The starting design was a 63-residue minibinder whose two helices lay against a largely helical face of a DUF2069 domain-containing protein from Vibrionaceae.

Target sequence: MPNSHAIDMAPTTKLWLRTAQIGHFALLAWVLLWHSVISPAAEINPWFLTIAWSVPLLFPIKGLLAQKPYTFAWANFILLLYFLHSLTLVYVDEGERALAIIELLITSITFISNTLYSRLRGRELGLKLKKLSEYKHEEEQRFGS

Starting binder sequence: NHYSKFFKKLKKFLLSLYIFPYDLVEEQKEIEIAEADDGDEEEVEVDIKPAEFFAKIQKFLLQ

The predicted pose of the binder on its target:
Amino acid sequence: MPNSHAIDMAPTTKLWLRTAQIGHFALLAWVLLWHSVISPAAEINPWFLTIAWSVPLLFPIKGLLAQKPYTFAWANFILLLYFLHSLTLVYVDEGERALAIIELLITSITFISNTLYSRLRGRELGLKLKKLSEYKHEEEQRFGS
Amino acid sequence: NHYSKFFKKLKKFLLSLYIFPYDLVEEQKEIEIAEADDGDEEEVEVDIKPAEFFAKIQKFLLQ
Repeated sequence: MPNSHAIDMAPTTKLWLRTAQIGHFALLAWVLLWHSVISPAAEINPWFLTIAWSVPLLFPIKGLLAQKPYTFAWANFILLLYFLHSLTLVYVDEGERALAIIELLITSITFISNTLYSRLRGRELGLKLKKLSEYKHEEEQRFGS
Repeated sequence: NHYSKFFKKLKKFLLSLYIFPYDLVEEQKEIEIAEADDGDEEEVEVDIKPAEFFAKIQKFLLQ
């Protein structure tokens, strides 16, 4: 098997995987669009803000595409930054409230999906490793004596 | 100052959310290590380092 993460994945787990992947890339696309095109910063270099909000989201991409539940778990630390940003802008209302609400929605859906996928897939892989360990132990007992 | 009160409440809310990825990362660490037993130990370290980095940064920001 070229990818052990694909074995025995339940349909529900796959749903949250796809939702989490879509949410993460949607957030990346949204912050790129927001700070470069829709509402570029006026008082500082707009590309600086675009890069600053985009770069943290790039760190987990390899793991997200590899479907590693560990990556989805720690990606949520990154999403806390986007909760802080979006909720502050919703409250402060400096003319970007609608943009911040969209960011908040995408971030919320992704955070929940990351948590669910990581938990469900981690349990599936834990059970698989246990069964392999038990099978290996039985073979050693039969042939090692 | 109503902005100061808001920011204090927001940090408390986000700190309560911080618990979820923290617990999940700890649960998943053993699975990540076990999957690497047949593979490259360097690959495991590459995934664990970002997890520790972002966990620390978020804890600092939410204090």

Every structure and effect on binding described here was computed, not measured.

Along binder helix 1, Tyr3 to Tyr18 covered a hydrophobic stretch running from target Phe77 to Val92, while Val25, Gln28 and Glu32 gathered around target Tyr70. Helix 2 crossed target Tyr70, Trp74 and Phe77. Binder Glu32 and Asp47 both formed salt bridges with target Lys68.

## Positions 13, 18 and 34

The first mutant combined Phe13 to Gln, Tyr18 to Leu and Ala34 to Gln, and was predicted to bind far worse than the starting baseline. Phe13 had rested on target Leu87 and Tyr18 on target Phe77 and Leu80, while Ala34 had only grazed target Leu129. The mutant could not be placed reliably. Losing two aromatic rings was a plausible cause, though no substitution was isolated.

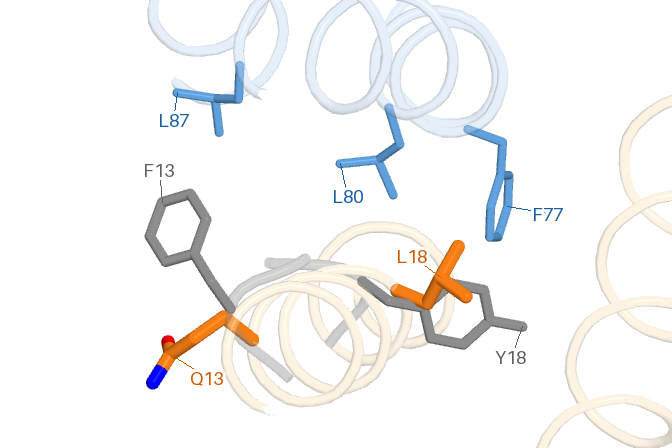
Tyr18 to Leu and Phe13 to Gln, with old side chains gray, new ones orange, and target Phe77, Leu80 and Leu87 blue. In every panel, a dashed line is a polar contact in that particular model; the text goes by what most predictions agree on, which may be fewer bonds.

## Position 47

Asp47 to Phe sent computed binding sharply down. The aspartate had paired with target Lys68 and touched target Tyr70. No dependable complex emerged, but a bulky, uncharged ring probably suited this polar spot poorly.

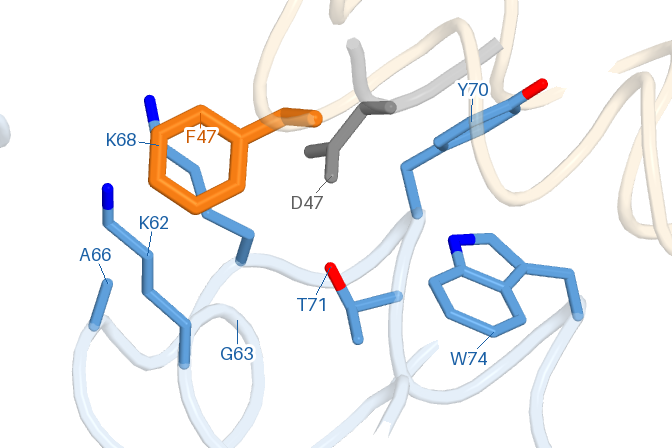
Asp47 to Phe near target Lys62, Lys68, Tyr70 and Trp74.

## Position 54

Phe54 to Tyr had a strongly negative predicted effect. The phenylalanine had nestled among target Phe59, Trp74 and Ile78. The mutant's placement was uncertain, but an added hydroxyl may have been hard to accommodate among these nonpolar groups.

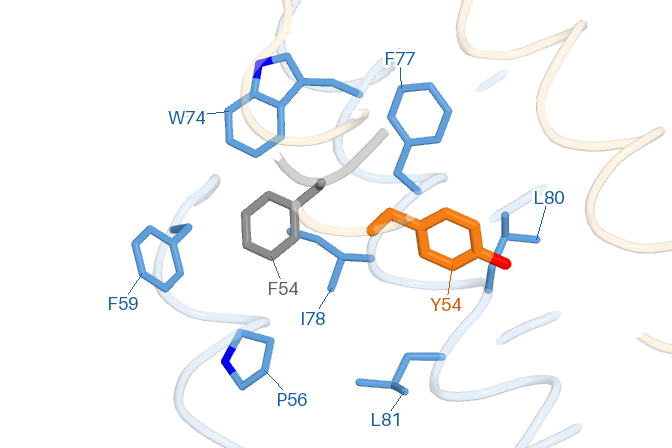
Phe54 to Tyr, overlaid on the earlier pose, with target Phe59, Trp74 and Ile78.

## Position 58

With Gln58 to Ala, the design was predicted to bind better and became the baseline. Glutamine had touched target Phe77 and Leu80 and hydrogen-bonded to the backbone of the former; alanine kept only the packing on target Phe77. Binder Phe54 now reached target Pro56 and binder Leu62 met target Leu80, although binder Pro21 left target Phe111. The smaller side chain may have let helix 2 settle more comfortably.

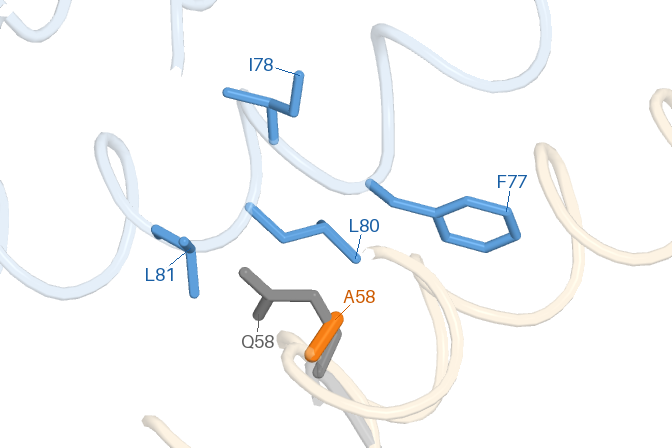
Gln58 to Ala beside target Phe77, Ile78, Leu80 and Leu81.

## Position 32

Glu32 to Pro drove computed binding far down. Glutamate had bridged to target Lys68 and leaned on target Tyr70, and the mutant had no trustworthy pose. Proline lacks a backbone amide hydrogen and may have distorted the helix here.

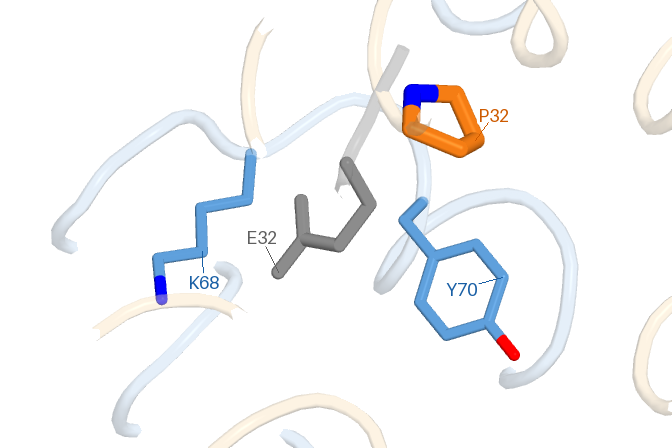
Glu32 to Pro, overlaid on the earlier pose, with target Lys68 and Tyr70.

## Position 14

The predicted effect of Leu14 to Arg was strongly negative. Leucine had sat against target Phe83 and Leu84, whereas arginine found no stable partner. Binder Tyr3 and Phe7 also lost contacts, suggesting that a charge facing this hydrophobic patch loosened the start of helix 1.

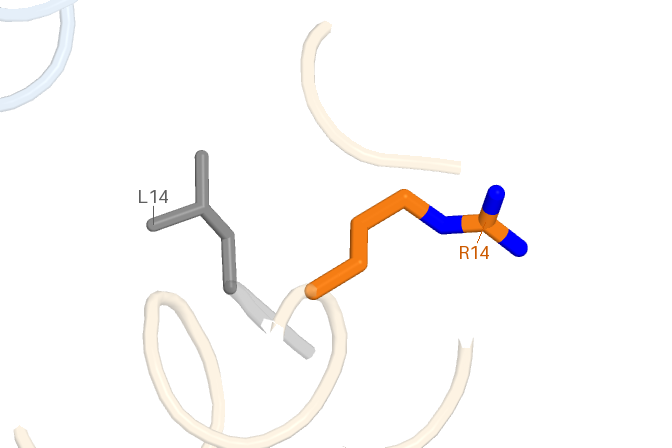
Leu14 to Arg, with the old binder overlaid on the new pose.

## Position 54 again

Phe54 to Val left computed binding about level, and the baseline stayed. Valine kept target Trp74 and Ile78, gave up target Pro56 and Phe59, and added target Phe77. Taken with the tyrosine mutant, this suggested that nonpolar character mattered more here than an aromatic ring.

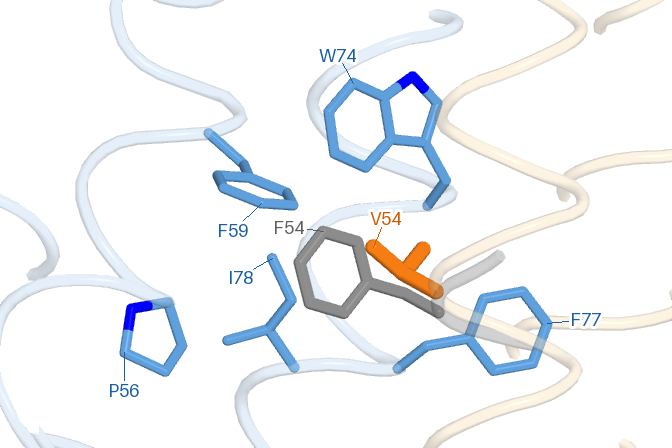
Phe54 to Val among target Pro56, Phe59, Trp74, Phe77 and Ile78.

## Position 28

The Gln28 to Arg mutant was predicted to bind far worse. Arginine retained the contact with target Tyr70 and the hydrogen bond to the backbone of target Ser118, and added target Pro69 and Gly122. These local contacts did not explain the drop. Binder Phe7, Tyr22 and Phe54 each lost a partner, so accommodating arginine may have disturbed the wider fit.

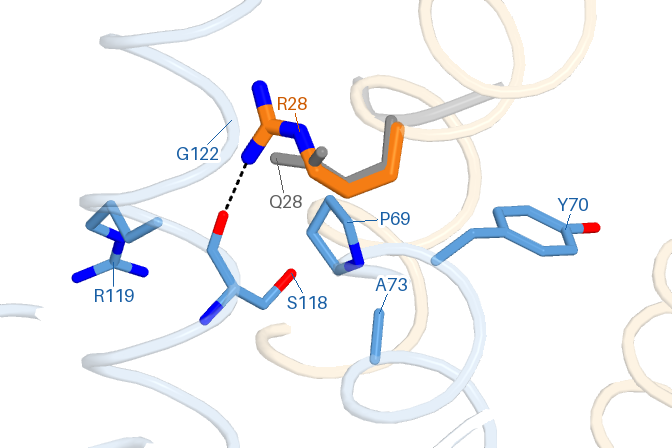
Gln28 to Arg near target Pro69, Tyr70, Ser118 and Gly122.

## Positions 32 and 62

Glu32 to Ala with Leu62 to Ile had a roughly neutral predicted effect, and neither was kept. Alanine still touched target Tyr70 but lost the salt bridge to target Lys68, and isoleucine slipped off target Leu80. That bridge thus looked dispensable, pointing to the backbone as proline's earlier problem.

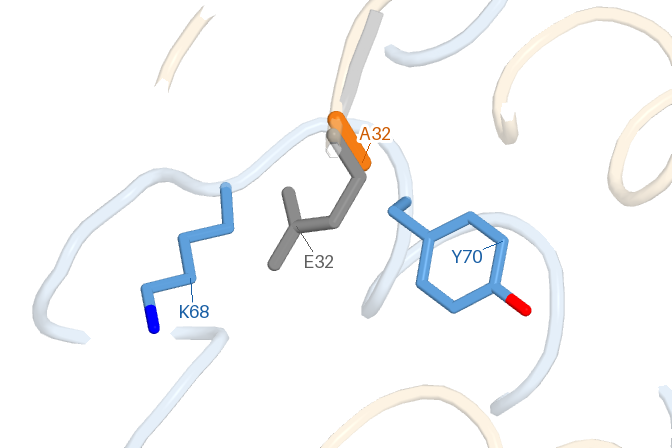
Glu32 to Ala beside target Lys68 and Tyr70.

## Positions 25 and 32

Val25 to Ala with Glu32 to Gln brought computed binding up, giving a new baseline. Valine had touched target Tyr70, Ala73, Trp74 and Phe77; alanine touched only the last. Glutamine stayed on target Tyr70 without the salt bridge. New contacts arose elsewhere, including binder Pro21 with target Phe111. Less bulk at position 25 may have eased the fit, but neither substitution was tested alone.

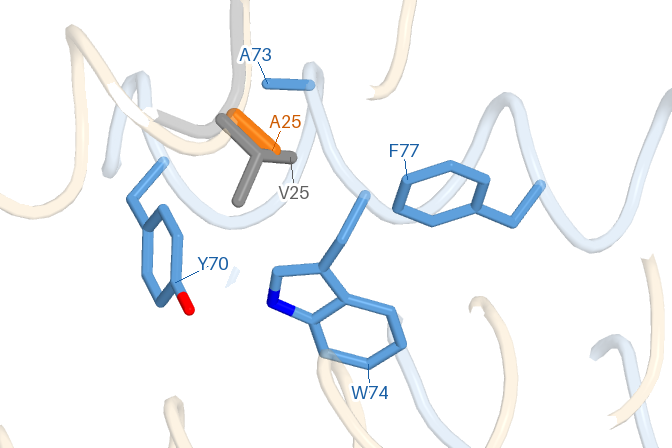
Val25 to Ala facing target Tyr70, Ala73, Trp74 and Phe77.

## Positions 11, 14 and 51

Together, Lys11 to Asn, Leu14 to Lys and Ala51 to Val had a large negative predicted effect. Lys11 had only brushed target Leu84, Leu14 had covered target Phe83 and Leu84, and Ala51 had fitted against target Tyr70 and Trp74. No reliable arrangement was found. A charge at position 14 was again a suspect, though valine could also have crowded the target's rings.

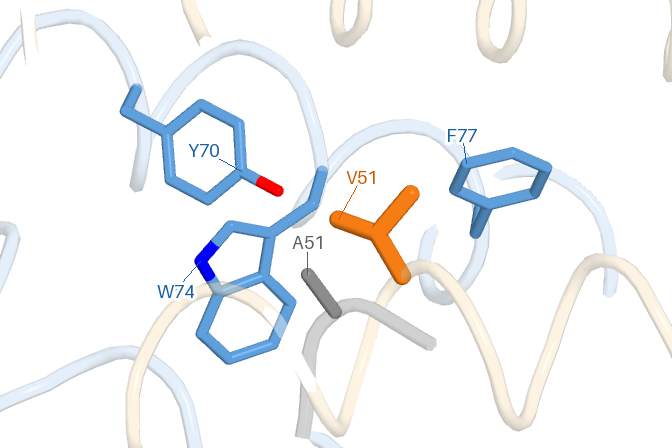
Ala51 to Val against target Tyr70, Trp74 and Phe77.

## Positions 6, 21 and 50

A mutant carrying Phe6 to Tyr, Pro21 to Asn and Pro50 to Asn was predicted to bind better and took over as the baseline. Tyr6 stayed on target Leu87 and Tyr91, adding a hydrogen bond to the leucine's backbone. Pro21 had lain against target Asn76, Phe77 and Phe111, whereas Asn21 hydrogen-bonded to target Asn76 and the backbone of target Ala73. Position 50 remained on target Trp74. The gain could have come from new hydrogen bonds, from removing two helical prolines, or from both.

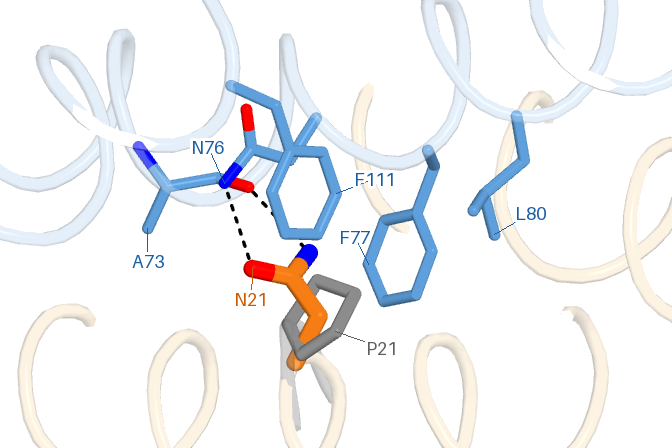
Pro21 to Asn near target Ala73, Asn76, Phe77 and Phe111.

## Position 43

After Glu43 to Gln, computed binding hardly moved, so glutamate stayed. Salt bridges to target Lys62 and Lys68 gave way to a hydrogen bond and packing with the former, and binder Asp47 lost its bridge too. These charge pairs apparently contributed little, so a lost bridge alone probably did not explain Asp47 to Phe.

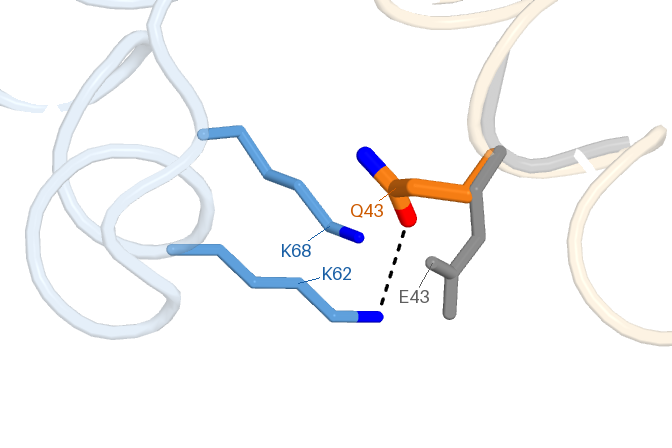
Glu43 to Gln beside target Lys62 and Lys68.

## Positions 22 and 25

Tyr22 to Phe with Ala25 to Phe took computed binding down. Position 22 remained on target Phe77, while Phe25 spread from that residue onto target Tyr70 and Trp74. Binder Asp47 gained contact with target Trp74 and lost its salt bridge. The result fitted a preference for a small residue at position 25, although the missing hydroxyl at 22 could not be excluded.

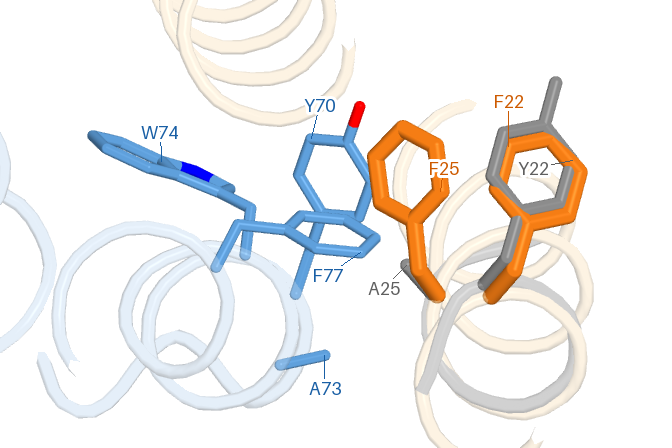
Ala25 to Phe and Tyr22 to Phe with target Tyr70, Ala73, Trp74 and Phe77.

## Position 29

The Lys29 to Met mutant was predicted to bind about as well as the baseline and was not adopted. Both side chains lay on target Tyr70, suggesting that this contact did not need a charge.

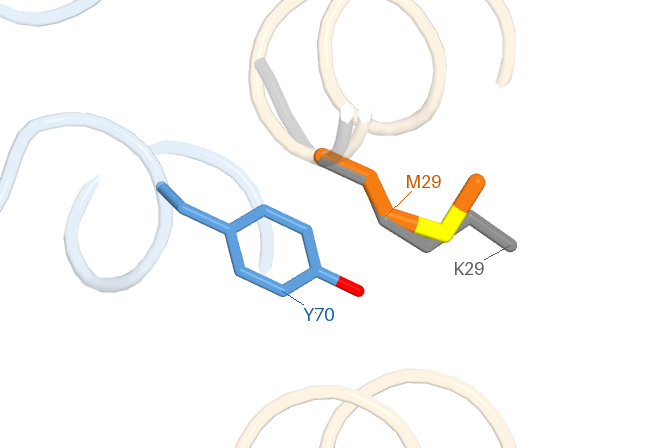
Lys29 to Met next to target Tyr70.

## Positions 6 and 28

Pairing Tyr6 to Phe with Gln28 to Gly made little difference to computed binding, and the baseline held. Phe6 kept target Tyr91 but lost target Leu87. Glycine only skimmed target Tyr70, giving up glutamine's packing on target Ala73 and Ser118 and its hydrogen bond. Position 28 seemed to tolerate losing its side chain better than gaining a long, charged one.

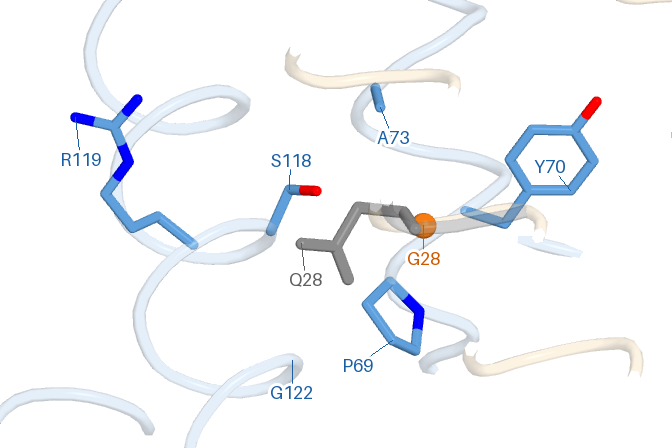
Gln28 to Gly near target Tyr70, Ala73 and Ser118.

## Position 6

On its own, Tyr6 to Phe had an essentially neutral predicted effect and was not retained. The ring lay on target Thr88 and Tyr91, without the hydrogen bond to target Leu87. The earlier gain from three substitutions therefore more likely came from position 21, position 50 or both.

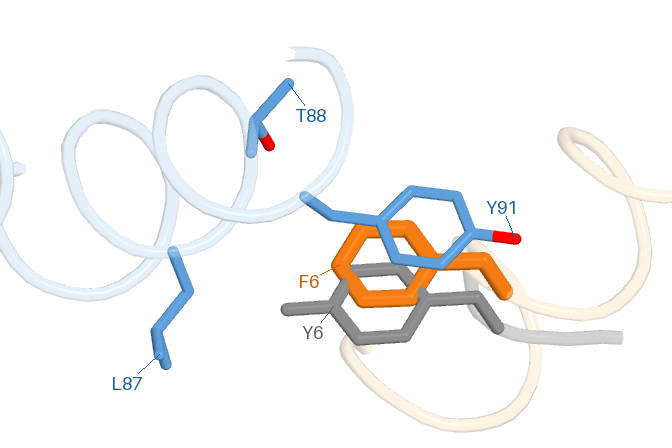
Tyr6 to Phe with target Leu87, Thr88 and Tyr91.

## Positions 6 and 35

With Tyr6 to Trp and Glu35 to Ile, computed binding was about unchanged, and the baseline stood. Tryptophan covered target Leu87, Thr88 and Tyr91 without tyrosine's hydrogen bond, while position 35 traded target Leu125 for target Leu129. All three aromatics tried appeared acceptable at position 6.

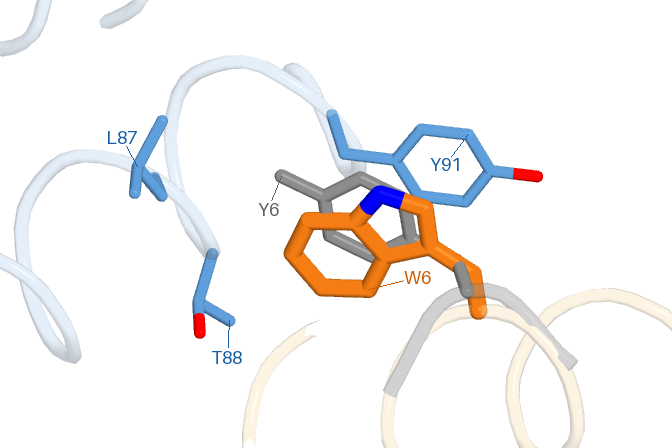
Tyr6 to Trp with target Leu87, Thr88 and Tyr91.

## The resulting design

The best design carried Phe6 to Tyr, Pro21 to Asn, Val25 to Ala, Glu32 to Gln, Pro50 to Asn and Gln58 to Ala, and was predicted to bind far better than the start, with a confidently modelled interface.

Final binder sequence: NHYSKYFKKLKKFLLSLYIFNYDLAEEQKEIQIAEADDGDEEEVEVDIKNAEFFAKIAKFLLQ

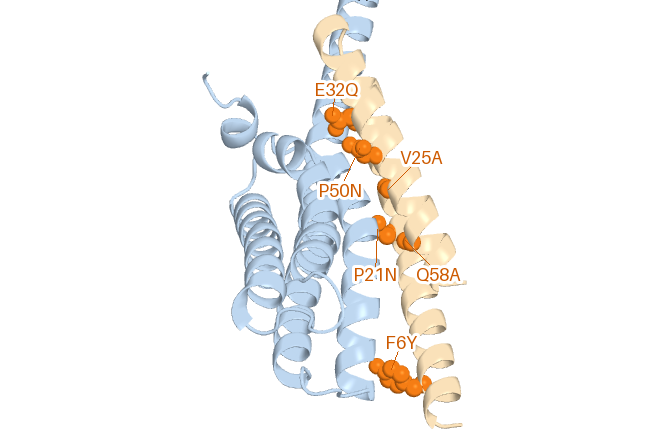
The final complex, with the target pale blue, the binder pale orange and side chains that differ from the start as orange spheres.

The predictions favored a hydrophobic binder face along target Phe77 to Val92, including leucine at 14 and an aromatic at 6, with a nonpolar residue at 54 against target Trp74 and Ile78. They favored alanine at 58 and, in combined substitutions, alanine at 25 and asparagine in place of proline at 21 and 50, with Asn21 hydrogen-bonding to target Ala73 and Asn76. Salt bridges to the target's lysines seemed optional. The choices to avoid were positive charge at 14, arginine at 28, proline at 32, phenylalanine at 47, tyrosine at 54 and, less certainly, bulk at 25 or losing the rings at 13 and 18 together.